# Designing a minibinder against a phasin protein

The target is a phasin protein from Sphingomonadales.

Target sequence: MRTPYADWMKIGLDSWMLGIEASTVIGMRLTKLAAGGPGATAEAQRMVAEKMQAAWELQVAAATGRLGSTPEAQASKTLRHYRRKVRANAKRLG

Starting binder sequence: SGNSEIKEALRLLKEDSQEIASVIEHNFKGFIKFLKEEAKDEEEKELIEEIEEAQKEFLRSFKSLINSAIN

Backbone model:
């Protein structure tokens, strides 16, 4: 079977998993920021640093041609990128 | 001040979460388009429509969570 069927089924699953994982992290971050104090300030500072690093990583990927050549490859790499970041934050926050 | 930093962090959380929502929505649509092109009968088309509705409901809930992050 030389169709992209398996690729799209994985993309569908990874998209659902990203949504579930991201919802969890958003909730954890909202709770931490709402509590206030030094912990909230530290979390805010980490979020700024994380955003700057992610922007730099995407610029490097674009400049080095690492975004993939097909729609399926691009979707898969993008999903893995966000899932890796979200899962790292879930471990740190959890 | 700490309040100013927290407000900026909430803005960034919204921006990052909206970016993730866009990625999810884009790929949900590609997945549905692929399934509709592969569907071979009415039963499969009805199942795909149910999956699409579940995706839309999930995205609605996800975006609602994002919007609550702004106050």
């Amino acid at each position: 079977m030389r169709t992209p069927y398996a690729d799209w089924m994985k993309i569908g699953l990874d998209s659902w998993m990203l949504g579930i994982e991201a919802s969890t992290v958003i909730g954890m971050r909202l709770t931490k920021l709402a509590a206030g104090g030094p912990g909230a300030t530290a979390e805010a500072q980490r979020m700024v640093a994380e955003k700057m690093q992610a922007a730099w990583e995407l610029q490097v990927a674009a400049a080095t041609g690492r975004l993939g050549s097909t729609p399926e490859a691009q979707a898969s790499k993008t999903l893995r990128h966000y899932r890796r970041k979200v899962r790292a934050n879930a471990k740190r926050l959890g | 001040s700490g309040n100013s930093e927290i407000k900026e962090a909430l803005r960034l959380l919204k921006e990052d979460s909206q970016e993730i929502a866009s990625v999810i929505e884009h790929n949900f649509k590609g997945f549905i388009k692929f399934l509709k092109e592969e569907a071979k009968d009415e039963e499969e088309k009805e199942l795909i429509e149910e999956i699409e509705e579940a995706q839309k409901e999930f995205l609605r809930s996800f975006k609602s969570l994002i919007n609550s992050a702004i106050n």

All structures and effects on binding described here are computed rather than measured, so they may be mistaken.

## Design 1

What happens when L12G removes a side chain from the binder's first helix?

The modelled interaction gets weaker, and the starting sequence remains the working design. Binder Leu12 rests against target Val48, whereas glycine only grazes target Lys51. Binder Ser17 also loses touch with target Ile26. Glycine probably costs twice, offering no side chain to cover Val48 and making the helix more flexible.

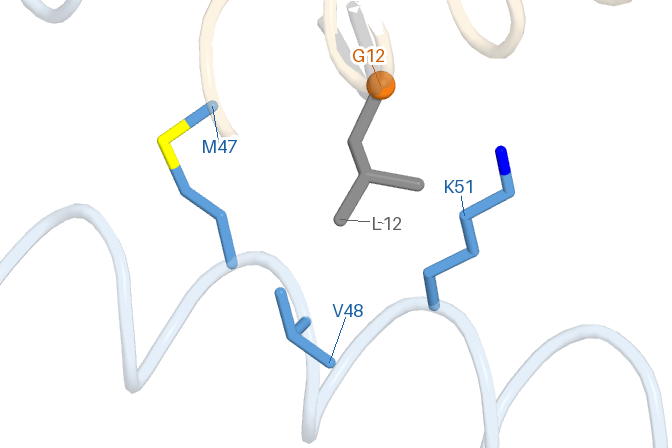
L12G is shown with the old residue in gray, the new one in orange, and target Met47, Val48 and Lys51 in blue. Only one of the repeated predictions is pictured each time, with dashes for its possible hydrogen bonds; some don't hold up in repeat predictions, and the text doesn't count them.

## Design 2

How does D16P, one turn further along that helix, fare?

It is predicted to impair binding severely and is dropped. Binder Asp16 forms a salt bridge with target Lys51, but the proline design cannot be placed reliably on the target. Proline lacks both the charge and the backbone hydrogen needed in mid-helix, so a distorted binding helix is a plausible cause.

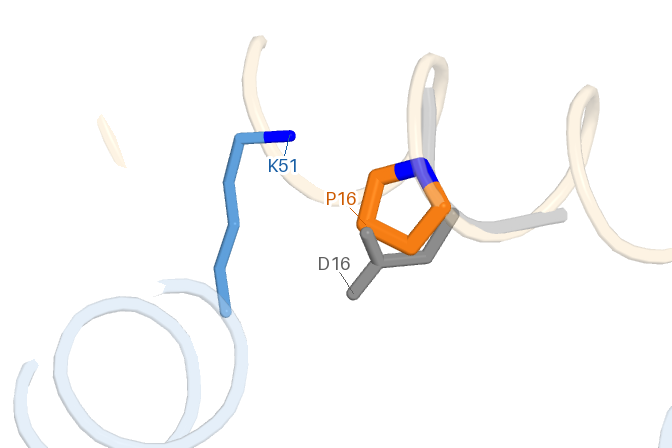
The D16P swap is shown beside target Lys51.

## Design 3

What comes of making I20W and G30Y together in the first helix?

The calculation strongly disfavors the pair, and neither swap is kept. Binder Ile20 sits among target Leu18, Ala22 and Tyr82, while binder Gly30 just brushes target Trp8. With both replaced, no trustworthy arrangement of the complex emerges. The large aromatic rings may crowd the interface, though the blame cannot be assigned to either one.

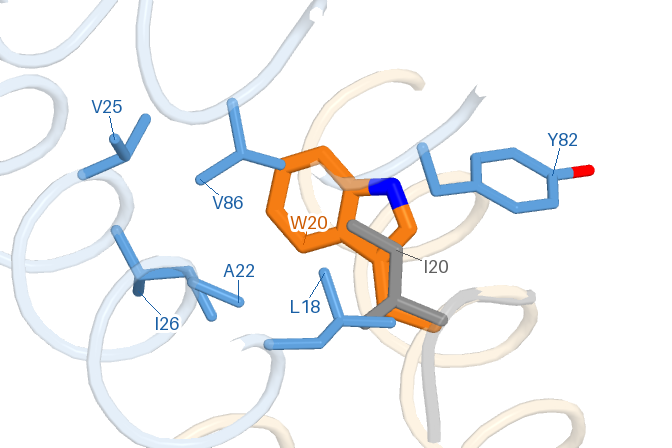
I20W is shown with nearby target residues, including Leu18, Ala22 and Tyr82.

## Design 4

What does N27Y do in the later part of the first helix?

It is predicted to improve binding and enters the working design. Binder Asn27 touches target Ile11 and Leu79; tyrosine instead lies against Ala75, Thr78 and Leu79. Its broad ring may cover this largely nonpolar patch well. Neighboring contacts shift too: binder Phe28 reaches target Gly12, while binder Val23 leaves target Thr78 and binder Gln55 leaves target Trp16.

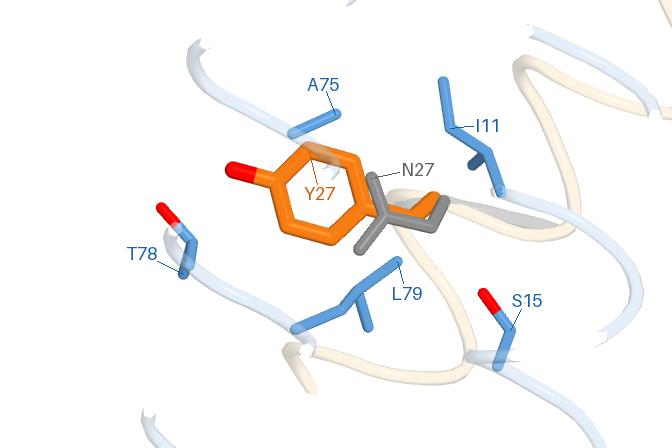
N27Y is shown with target Ile11, Ser15, Ala75, Thr78 and Leu79.

## Design 5

How does the complex respond to S17N, in the middle of the first helix?

Predicted binding is essentially unchanged, so the working design keeps Ser17. Serine and asparagine both lie against target Ile26, suggesting that either small polar side chain fits here. A new contact between binder Glu38 and target Tyr5 brings no evident advantage.

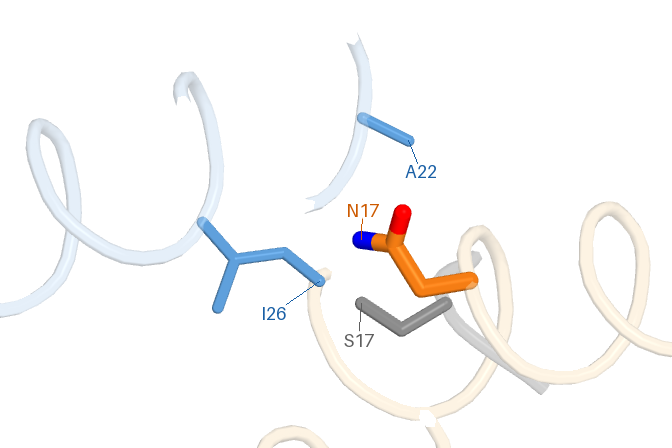
S17N is shown next to target Ala22 and Ile26.

## Design 6

What follows when D16L replaces a first-helix acid with a hydrophobic residue?

The modelled interaction weakens, and the swap is set aside. Leucine still touches target Lys51 but cannot form the salt bridge that binder Asp16 makes. Binder Ala9 also parts from target Met47, and binder Leu65 from target Ser23. In this version of the binder, nonpolar contact with the lysine apparently does not repay those losses.

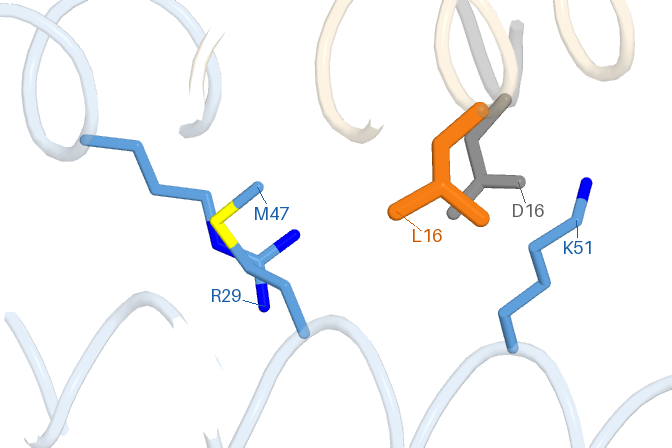
D16L is shown with target Arg29, Met47 and Lys51.

## Design 7

What is the effect of combining L12A and Y27N in the first helix?

The combination is favored by the calculation and becomes the working design. Where binder Leu12 meets only target Val48, alanine meets both Val48 and Lys51. Its binder neighbors Glu8 and Glu15 now reach target Val48 and Lys51, respectively. Binder Asn27 returns to target Ile11 and Leu79, and binder Val23 regains target Thr78. In exchange, binder Ala9, Leu13 and Phe28 lose their respective contacts with target Leu33, Arg29 and Gly12.

Because Y27N restores the original residue, this design differs from the start only by L12A, which therefore accounts for the predicted gain over the start. Alanine may let the helix settle closer while, unlike glycine, keeping a methyl group and a strong helical preference.

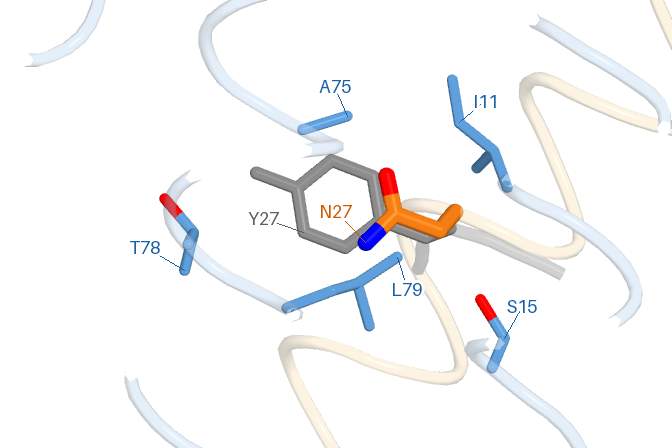
Y27N is shown with target Ile11, Ser15, Ala75, Thr78 and Leu79.

## Design 8

What does D16L do in a binder carrying Ala12 and Asn27?

Here the modelled interaction gets stronger, and Leu16 is carried forward. Just before this swap, binder Asp16 touches target Lys51 without forming a salt bridge, so there is less to give up. Leucine lies against target Tyr82, whose ring suits a hydrophobic partner.

The same swap is disfavored in design 6. A likely explanation is that Ala12, one helical turn away, changes what position 16 can reach, although the two backgrounds also differ at position 27.

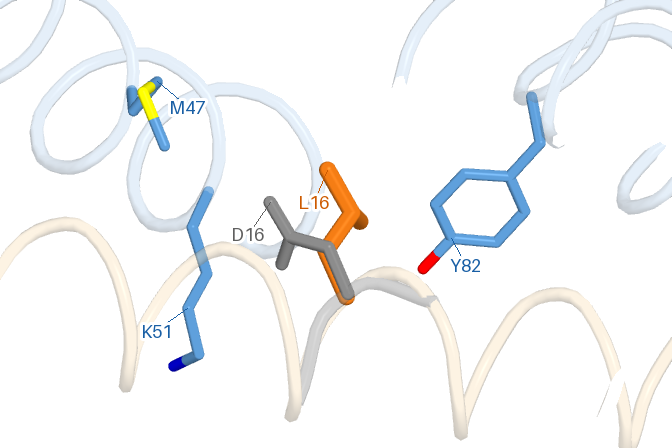
D16L is shown with target Met47, Lys51 and Tyr82.

## Design 9

How does E19F, which puts a ring in the middle of the first helix, turn out?

It is predicted to impair binding greatly, so Glu19 stays. The binder's glutamate rests on target Tyr82. Phenylalanine keeps that contact and adds target Leu58, but binder Val23 loses its hold on Tyr82. The ring may disturb the packing around the tyrosine, though the contacts do not fully explain so large a setback.

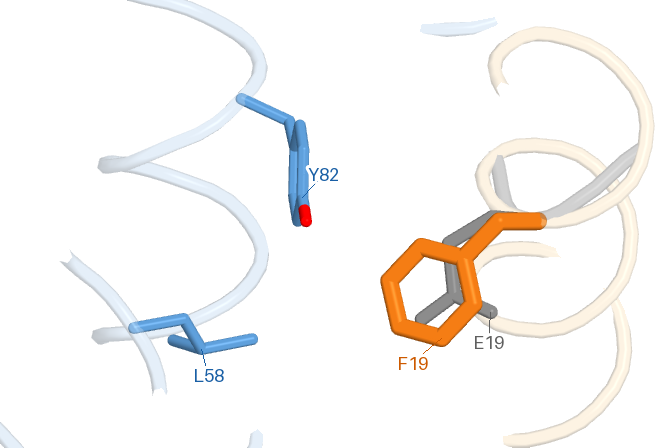
E19F is shown with target Leu58 and Tyr82.

## Design 10

What happens when A12L returns the original leucine to the first helix?

The modelled interaction becomes much weaker, and the working design retains Ala12. Leucine touches target Val48 but not Lys51. Binder Glu8, Glu15 and Leu16 lose their packing against target Val48, Lys51 and Tyr82, respectively, while binder Ile6, Ala9 and Leu13 pick up target Ala40, Leu33 and Arg29.

The bulkier side chain seems to push the helix back toward its starting position. As in design 6, a binder with both Leu12 and Leu16 fails to bring Leu16 onto target Tyr82.

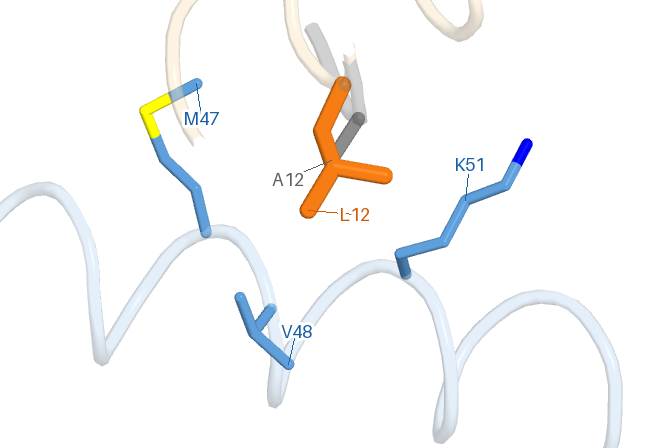
A12L is shown with target Met47, Val48 and Lys51.

## Design 11

What results from L13K, which adds a positive charge to the first helix?

The swap is heavily disfavored by the calculation and is discarded. Binder Leu13 nestles against the hydrophobic target residues Ile26 and Met47. Lysine keeps Met47, loses Ile26 and brings its charge close to target Arg29. Repulsion between like charges, together with the cost of partly burying one, probably explains the result.

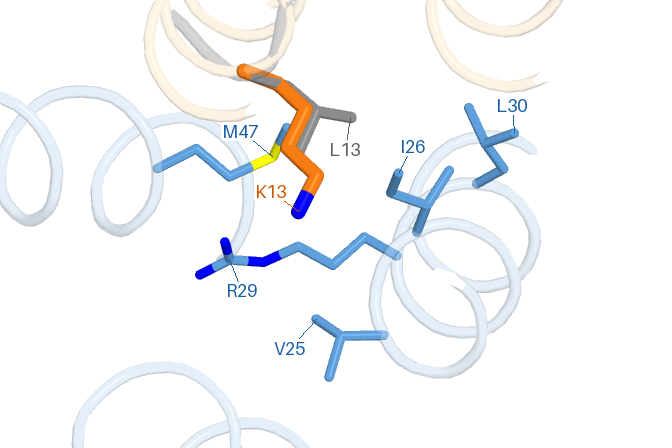
L13K is shown with nearby target residues, including Ile26, Arg29 and Met47.

## Design 12

How do H26S in the first helix and I70L in the binder's terminal loop fare together?

They are predicted to improve binding, and both join the working design. Binder position 26 hardly reaches target Ala75 as either histidine or serine. Binder Ile70 has no consistent partner, whereas Leu70 settles on target Ile26 and Leu30. Elsewhere, binder Asn27 gains a hydrogen bond to the backbone of target Ser76, binder Leu13 regains target Arg29, and binder Phe62 loses target Ile26.

Leucine's shape may suit the hydrophobic patch, and serine may give neighboring Asn27 room to adjust. Neither swap is tested alone, so their contributions cannot be separated.

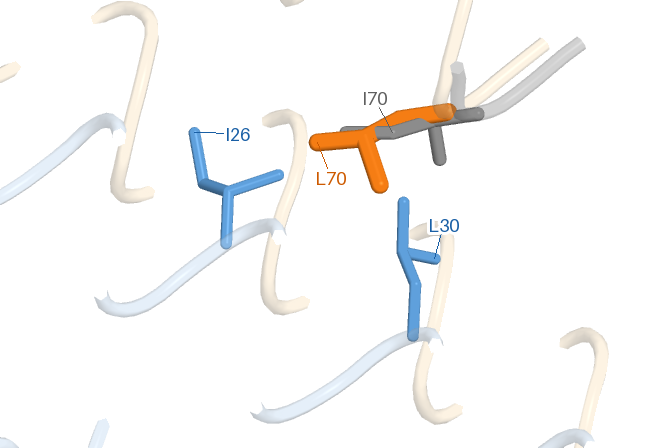
I70L is shown with target Ile26 and Leu30.

## Design 13

What is the outcome of E15I, trading charge for a branched side chain in the first helix?

The modelled interaction stays about as strong, and Glu15 is retained. The binder's glutamate both lies along target Lys51 and forms a salt bridge with it. Isoleucine keeps only the packing, and binder Val23 slips off target Tyr82. The salt bridge may add little overall, or nonpolar contact with the lysine's carbon chain may compensate for it.

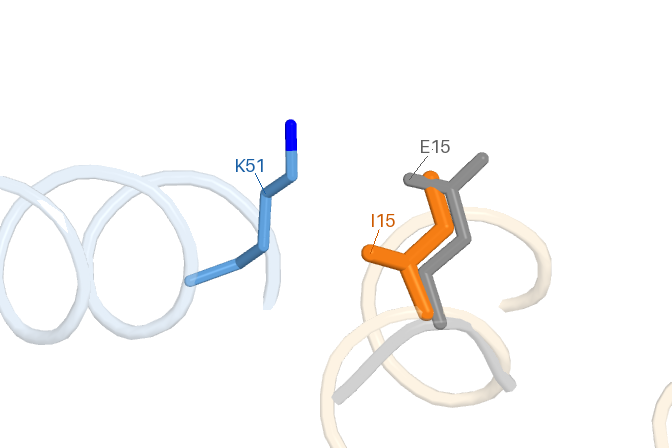
E15I is shown beside target Lys51.

## Design 14

What does A9Q do near the beginning of the first helix?

It is predicted to impair binding sharply and is not adopted. Binder Ala9 tucks its methyl group against target Ala44 and Met47. With glutamine, the binder's placement is too uncertain to describe new contacts. The site probably has little room for a longer, polar side chain.

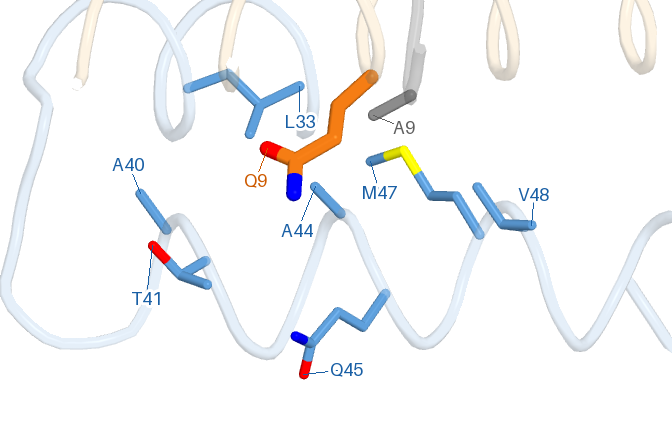
A9Q is shown with surrounding target residues, including Leu33, Ala44 and Met47.

## Design 15

How does F62S, in the binder's second helix, affect the complex?

The modelled interaction gets far weaker, so Phe62 remains. Its ring covers target Ala22 and Ser23, while serine finds no lasting contact. Binder Leu13, Leu65 and Leu70 also lose their respective contacts with target Arg29, Ser23 and Leu30. This spread suggests that the phenylalanine helps position the surrounding hydrophobic face as well as touching the target itself.

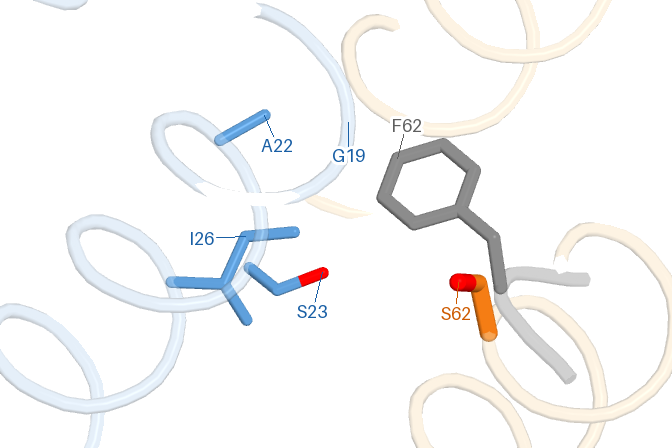
F62S is shown with target Gly19, Ala22, Ser23 and Ile26.

## Design 16

What happens when N27F places phenylalanine late in the first helix?

The calculation disfavors it by a wide margin, and the working design keeps Asn27. Both side chains touch target Ile11, Ala75 and Leu79, but only asparagine forms hydrogen bonds to the backbone of target Ala75 and Ser76. Binder Ile20 also loses target Ala22.

The missing hydrogen bonds are the likeliest cause. Ring size alone is a poor explanation, since tyrosine is favored in design 4, where the asparagine it replaces makes no such bonds.

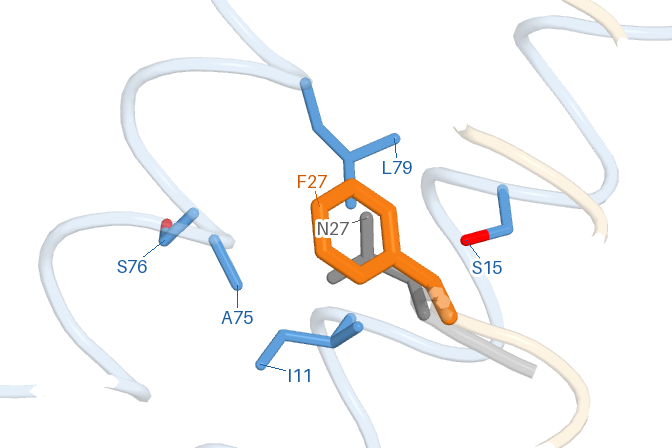
N27F is shown with target Ile11, Ser15, Ala75, Ser76 and Leu79.

## The final design

The best overall is design 12, which carries L12A, D16L, H26S and I70L. It is predicted to bind far better than the start, and its interface is modelled with confidence.

Final binder sequence: SGNSEIKEALRALKELSQEIASVIESNFKGFIKFLKEEAKDEEEKELIEEIEEAQKEFLRSFKSLINSALN

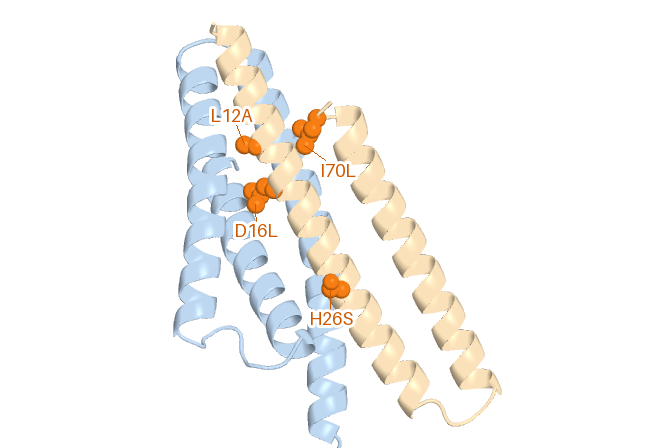
The final complex is shown with the target in pale blue, the binder in pale orange, and side chains that differ from the start as orange spheres.

## What does this target want from a binder?

The predictions favor a long, mostly hydrophobic helical face, with alanine at binder positions 9 and 12, opposite the target stretch from Ala44 to Lys51. They favor leucine at 13, against target Ile26 and Met47, and, with Ala12 in place, at 16, where it joins binder Glu19, Ile20 and Val23 around target Tyr82. At 27, asparagine is preferred to phenylalanine when it can hydrogen bond to the target backbone.

On the second helix, the calculation favors keeping the large ring of Phe62 over target Ala22 and Ser23. Binder Leu70 is favored in company with Ser26. Binder Phe28, Phe31, Phe34 and Phe58 cover the target region around Tyr5, Trp8 and Trp16, although no swap tests them. Positions 15 and 17 tolerate the alternatives tried.

The predictions disfavor glycine at 12, proline at 16, extra bulk at 9 or 12, phenylalanine at 19, large rings at 20 and 30 together, and a positive charge at 13 beside target Arg29. They also favor revisiting a swap after its neighbors change, since the same side chain can then find a different partner.